# Side-chain requirements of a minibinder against GreA

A phenylalanine on a surface loop is the most distinctive residue of the site considered here, on transcription elongation factor GreA from Pseudomonadota. The binder designed against it is a helical minibinder of 91 residues. All structures and changes in binding described below are computed from predicted interfaces, and none is measured.

Target sequence: MIDVTKMPNNGRVIFGATVTVLNLDSDEEQTYRIVGDDEADFKQNLISVNSPIARGLIGKEEDDVVVIKTPGGEVEFEVIKVEYL

Starting binder sequence: SLYYVIYLTRRFFKFILDNRDRIEEENRRFLQAAYENFEENAGEYRSPNEFIGFLFDFVIEARARGEEALYELAEEAYDEFMRAYREFLRQ

This is the structural model for those sequences.
């Protein structure tokens, strides 16, 4: 079990991280927390680690640009900030 | 089985598509693209959680597009999908 509040923040997206991304197609920022399937709730921006968006973000670092295949198509995201809250 | 989850996913999209007149044309194209993505790739999914994750992200994307009618339809479809799926699991 990972407790991100006990880890030094090196800017890497891991399970439990809170990630702010910029959607480079729409120019909008979005913030998600990556959680397990049983805690996922889109109304609270808690995304499952198994969702396409979360799977594309895991392992990335602040300032990375990543292309993720989402339901609507491929989207470019820039990782703006990673927090371990 | 995965057949029932695929059926529920089709029902999810059919509900929104049946109401597409409430949605702006740009977002109708988004909806159509997501539905085609599902139909093209459903055979490669190996668990119910992969369908759930796909639909979850669809709702997130629908919200991000900023059209209230699209998000309301997506949220309602998701809630009904999860209700039916949870009921199936109880059997």
């Amino acid at each position: 079990m990972i407790d991100v509040t006990k880890m030094p923040n090196n800017g890497r997206v891991i399970f439990g991280a809170t990630v702010t991304v910029l959607n480079l197609d729409s120019d909008e920022e979005q913030t998600y927390r990556i959680v397990g399937d049983d805690e996922a709730d889109f109304k609270q921006n808690l995304i499952s680690v198994n969702s396409p968006i979360a799977r594309g973000l895991i392992g990335k670092e602040e300032d990375d640009v990543v292309v993720i295949k989402t339901p609507g198509g491929e989207v470019e995201f820039e990782v703006i900030k990673v927090e371990y809250l | 089985s995965l057949y029932y989850v695929i059926y529920l996913t089709r029902r999810f999209f059919k509900f929104i598509l049946d109401n597409r007149d409430r949605i702006e044309e740009e977002n109708r194209r988004f909806l159509q693209a997501a539905y085609e993505n599902f139909e093209e790739n459903a055979g490669e999914y190996r668990s119910p959680n992969e369908f759930i994750g796909f639909l979850f992200d669809f709702v997130i994307e629908a919200r991000a597009r900023g059209e209230e009618a699209l998000y309301e339809l997506a949220e309602e479809a998701y809630d009904e999908f999860m209700r039916a799926y949870r009921e199936f699991l109880r059997q």

In the starting model, that phenylalanine, target F42, is surrounded by binder F56, V59 and I60 from helix 3 and Y71, E75 and Y78 from helix 4. A second target loop, carrying T70, P71 and G72, meets helices 2 and 3. Each mutant is made from, and compared with, the working design, meaning the best design so far.

## 1. I60M and E61K

The I60M/E61K mutant is predicted to lose much of its affinity and is set aside. In helix 3 of the working design, I60 rests against target Y32 and F42, while binder E61 hydrogen-bonds to target T70 and the backbone of G72. The mutant cannot be placed reliably, so its contacts are unknown. Lysine reverses the charge and cannot accept hydrogen bonds as glutamate does, a plausible cost that is inseparable here from the effect of methionine.

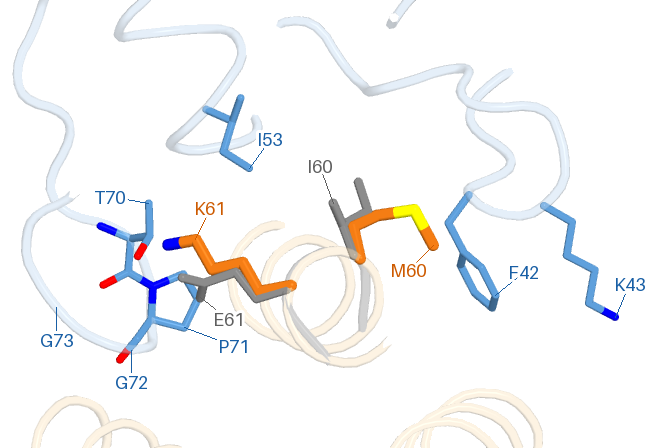
I60M and E61K laid onto the earlier pose, with old side chains in gray, new ones in orange and target residues, including F42, T70 and G72, in blue. These views use one predicted model apiece and draw its polar contacts as dashes; some don't hold up in repeat predictions, and the text doesn't count them.

## 2. A64P

It seems from the model that the A64P mutant binds less strongly than the working design, so alanine stays. Either residue at this helix 3 position only grazes target E28, and the contacts do not explain the loss. Proline, which lacks a backbone amide hydrogen, may disturb the helix.

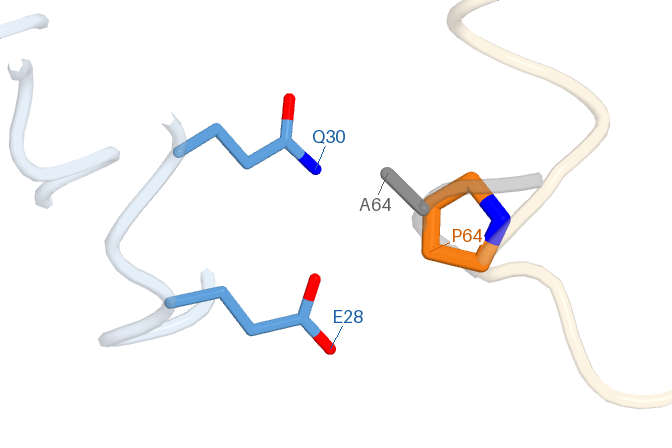
A64P beside target E28 and Q30.

## 3. N37K

As a result of N37K, predicted affinity decreases, and the mutation is dropped. Binder N37, in helix 2, hydrogen-bonds to the backbone of target T70 and P71, whereas lysine merely brushes P71. The short amide probably matches the exposed backbone of this loop in a way that a long, flexible amine does not.

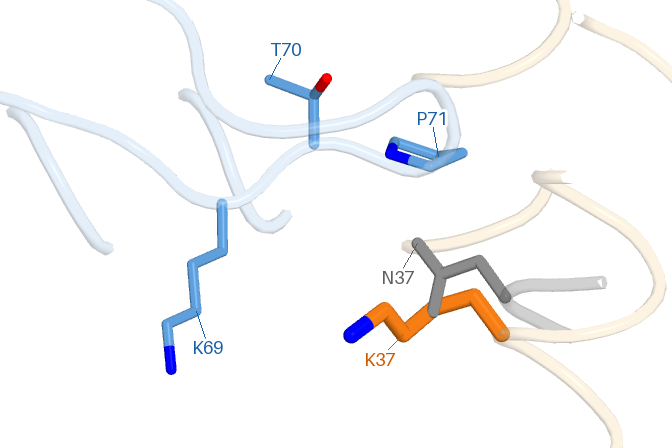
N37K with target K69, T70 and P71.

## 4. I60V

The I60V mutant loses affinity in the prediction and is not retained. Isoleucine reaches from helix 3 to both Y32 and F42 of the target, but valine, one carbon smaller, packs only against Y32. The position appears to need enough hydrophobic bulk to span the two rings.

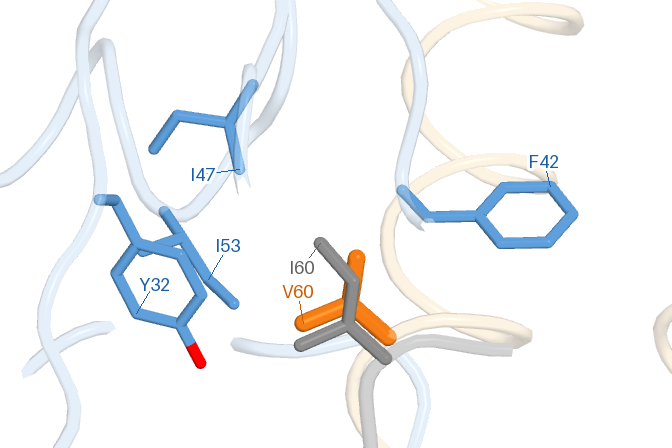
I60V among target Y32, F42, I47 and I53.

## 5. I60L and D79E

The I60L/D79E mutant seems, by computation, to bind more strongly than the working design, and both mutations are carried forward. Leucine preserves the packing against target Y32 and F42 with a differently branched side chain. In helix 4, D79 has no lasting target contact, while the longer E79 just reaches target K43. A better hydrophobic fit or a closer pairing of opposite charges could account for the gain, but neither mutation is tested alone.

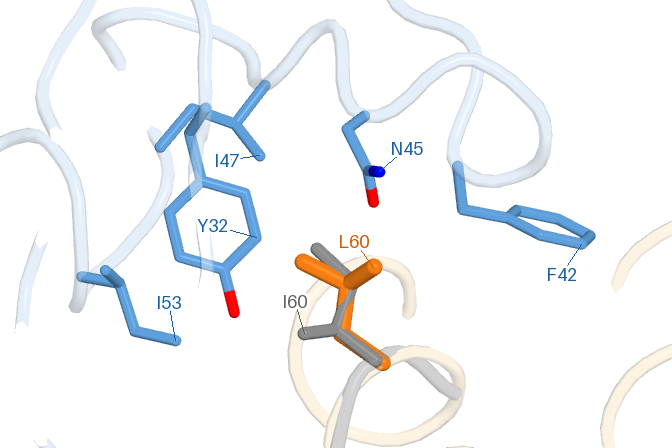
I60L with target Y32, F42, N45, I47 and I53.

## 6. G53A

With G53A, modelled affinity decreases, so glycine is kept. Binder G53, in helix 3, lies lightly against target N50, S51 and P52. Alanine packs more fully against N50 and S51, but binder E50 loses its packing against target R55. The added methyl group may act as a wedge where the helix approaches the target closely.

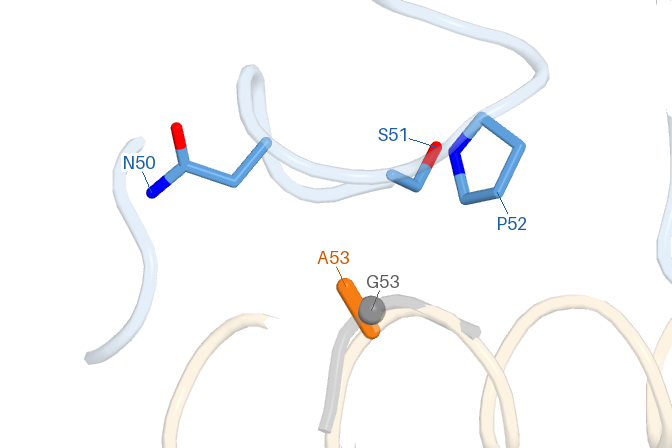
G53A facing target N50, S51 and P52.

## 7. F58Q and L60I

The F58Q/L60I mutant suffers a large loss of predicted affinity and is discarded. Before mutation, these helix 3 residues meet different patches: F58 lies against target P71, and L60 against target Y32 and F42. No dependable arrangement emerges for the mutant complex. Because isoleucine at position 60 is tolerated in the starting design, suspicion falls mainly on replacing the aromatic ring beside the proline with a polar amide, although F58Q is not isolated.

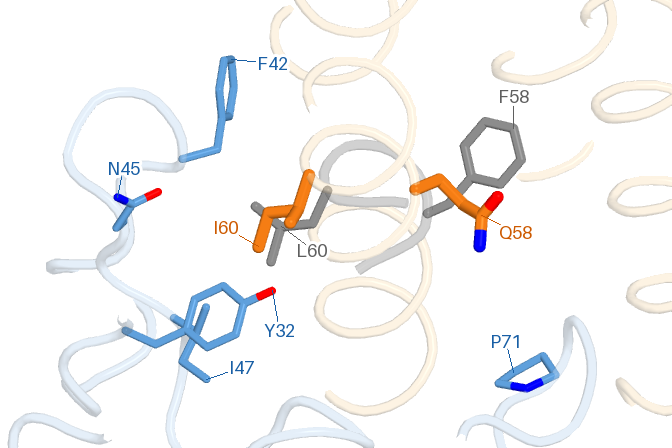
L60I and F58Q near target Y32, F42 and P71.

## 8. E50D and D57E

It appears from the model that the E50D/D57E mutant binds far less strongly than the working design, and neither helix 3 mutation is kept. Binder D50 retains the salt bridge that E50 makes with target R55, but not the packing. Binder D57 hydrogen-bonds to target S51 and the backbone of I53; glutamate loses these bonds while lying against target P52, I53, T70 and P71. Charge is unchanged, which points to side-chain length. An overlong residue at 57 is a likely cause, though the shorter one at 50 may contribute.

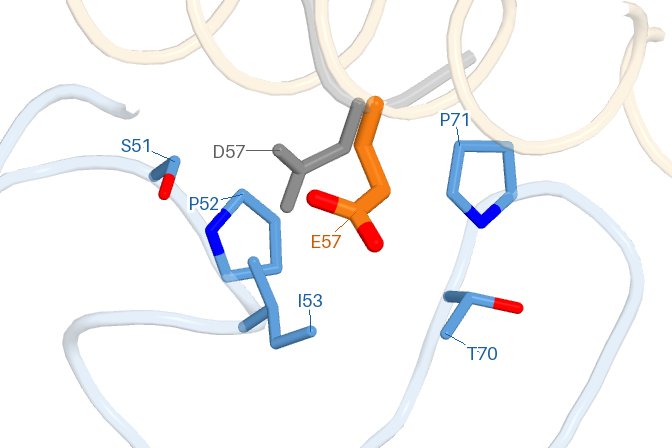
D57E with target S51, P52, I53, T70 and P71.

## 9. A64Q

As a result of A64Q, computed affinity increases, and the mutant becomes the working design. Alanine scarcely reaches target E28, whereas glutamine extends from helix 3 to pack against target Q30. A long, neutral, polar side chain that is comfortable in a helix seems well matched to this polar strand surface.

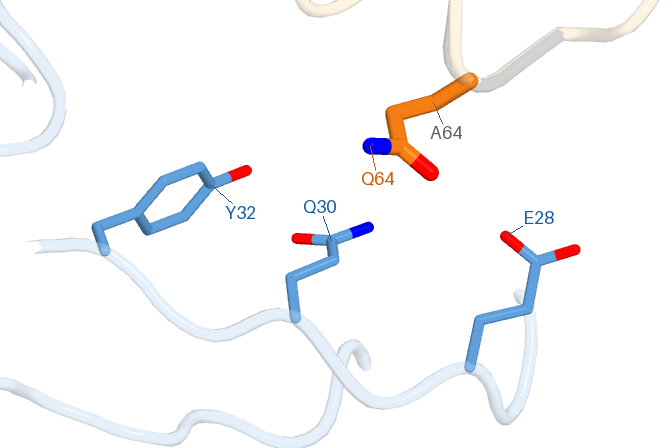
A64Q opposite target E28, Q30 and Y32.

## 10. F54W

The F54W mutant is predicted to keep about the same affinity, and the working design is unchanged. Binder F54, in helix 3, lies against target P71, and the larger tryptophan also covers target P52. The added contact brings no clear benefit, suggesting that a phenyl ring already supplies enough aromatic surface.

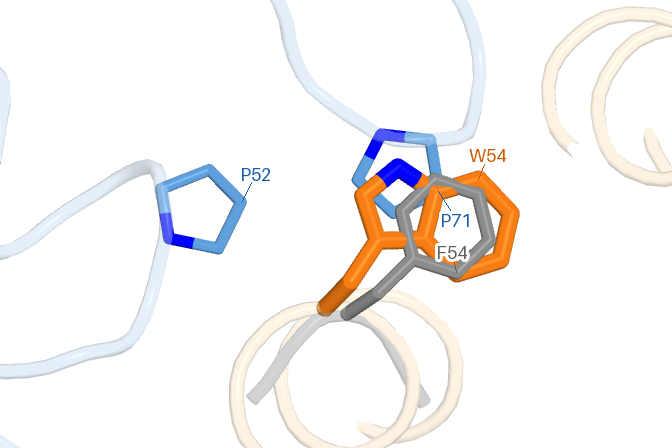
F54W beside target P52 and P71.

## 11. A34L

The A34L mutant seems in the prediction to bind much less strongly than the working design and is rejected. The methyl group of binder A34, in helix 2, sits directly against target P71. With leucine, the binder's position on the target becomes uncertain. The simplest inference is that the larger side chain crowds the space occupied by the proline loop.

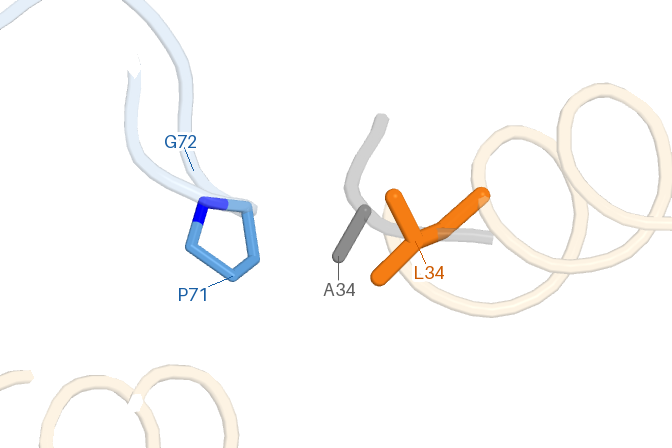
A34L with target P71 and G72.

## 12. V5I

After V5I, predicted affinity holds, and the mutation is not adopted. Neither valine nor isoleucine at this helix 1 position makes a persistent target contact, consistent with a conservative change away from the interface.

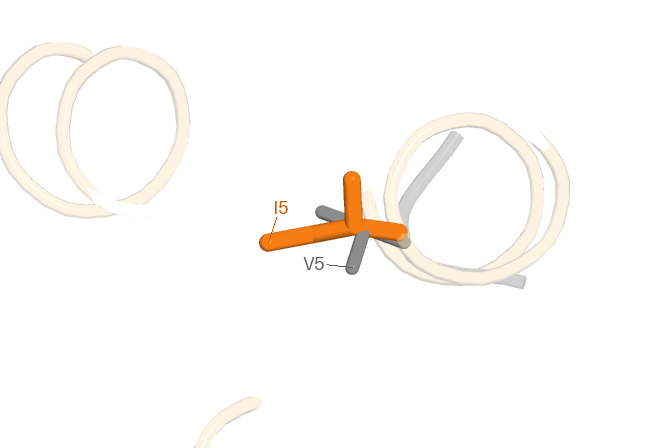
V5I, with no target residue near enough to be drawn.

## 13. E50L

The E50L mutant roughly keeps its modelled affinity, so glutamate remains. Binder E50, in helix 3, both packs against target R55 and forms a salt bridge with it, while leucine keeps only the packing. Either the salt bridge contributes little, as is common for exposed ion pairs, or hydrophobic contact with the arginine compensates for it.

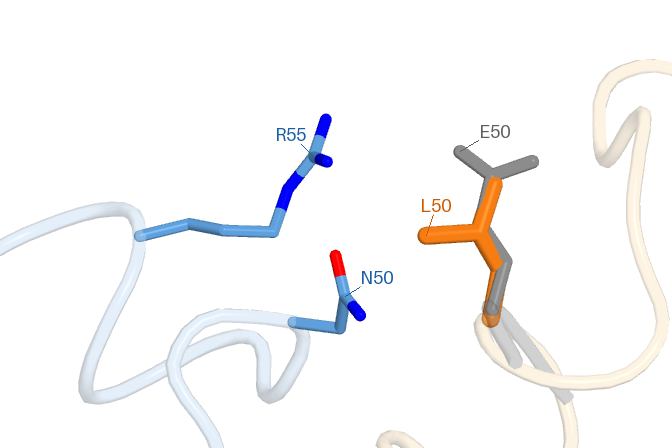
E50L near target N50 and R55.

## 14. F30Y

It seems that the F30Y mutant, as modelled, binds less strongly than the working design, and phenylalanine is retained. Both rings pack from helix 2 against target G72, so the contacts leave the difference unexplained. The added hydroxyl may be partly buried without a hydrogen-bonding partner.

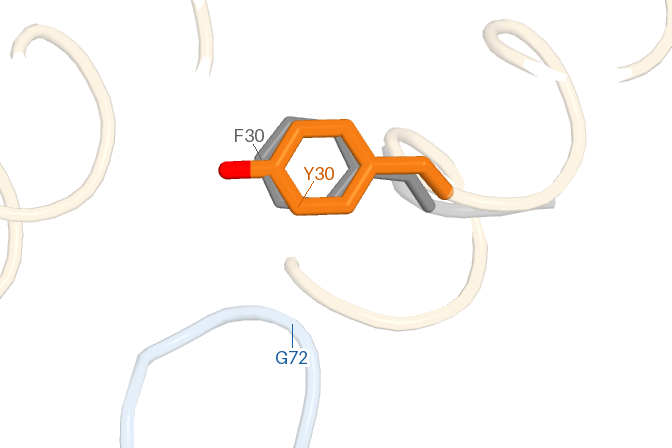
F30Y next to target G72.

## 15. A34T and Q64V

As a result of A34T and Q64V, expected affinity falls sharply, and neither is carried forward. Threonine in helix 2 maintains alanine's packing against target P71 and adds a hydrogen bond to its backbone. In helix 3, valine exchanges glutamine's packing against target Q30 for glancing contact with target E28, Q30 and Y32. Lost reach at 64, crowding at 34 and the lower helix propensity of both β-branched residues are all possible causes, which this mutant cannot separate.

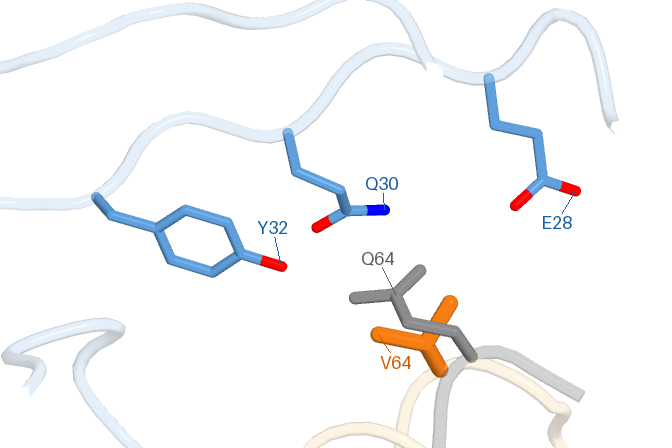
Q64V opposite target E28, Q30 and Y32.

## 16. F56A

The F56A mutant is predicted to gain greatly in affinity and becomes the working design. Binder F56, in helix 3, packs against target A40, D41, F42 and I47, whereas alanine only skims F42. Elsewhere, however, binder F54 gains packing against target P52, and binder Q64 gains a hydrogen bond to target Q30. This suggests that the bulky ring, despite its own contacts, props the helix away from a better overall fit.

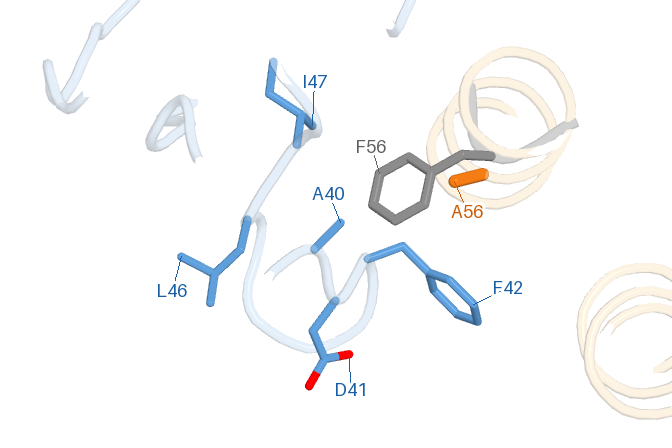
F56A with target A40, D41, F42, L46 and I47.

## The resulting design and the preferences of the site

The best design overall carries F56A, I60L, A64Q and D79E. It is predicted to bind far more strongly than the starting design, with a confidently modelled interface.

Final binder sequence: SLYYVIYLTRRFFKFILDNRDRIEEENRRFLQAAYENFEENAGEYRSPNEFIGFLADFVLEARQRGEEALYELAEEAYEEFMRAYREFLRQ

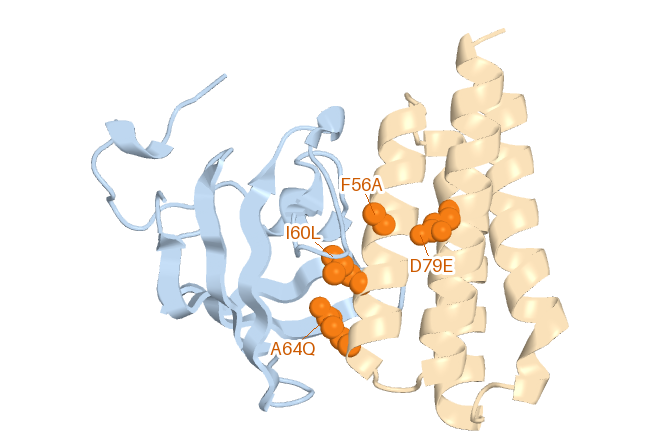
The whole final complex, with the target in pale blue, the binder in pale orange and the side chains that differ from the start as orange spheres.

The predictions favor hydrophobic packing around two target loops. Target F42 is enclosed by binder V59, L60, Y71 and Y78, with position 60 large enough to reach target Y32 as well and position 56 kept small. Target P71 and G72 are best met by aromatic rings at binder positions 30, 54 and 58 and by alanine at 34.

Around this packing, the models favor polar side chains of suitable length. Binder N37 and E61 hydrogen-bond to the target's proline loop, and binder D57 to target S51 and the I53 backbone. Binder R63 bonds to target N45 and the F42 backbone, binder Q64 to target Q30 and Y32, and binder N49 to target D37. The acidic E75 and E79 of the binder pair with target K43. Several of these positions are untested or mutated only in pairs, so their individual weight is uncertain, while binder position 50 accepts leucine as readily as glutamate.

In the binder, the predictions disfavor added bulk at 34 and 53, phenylalanine at 56, valine at 60, tyrosine at 30, lysine at 37 and proline at 64. They reward a close fit of helix 3 as a whole more consistently than extra contact at any one position.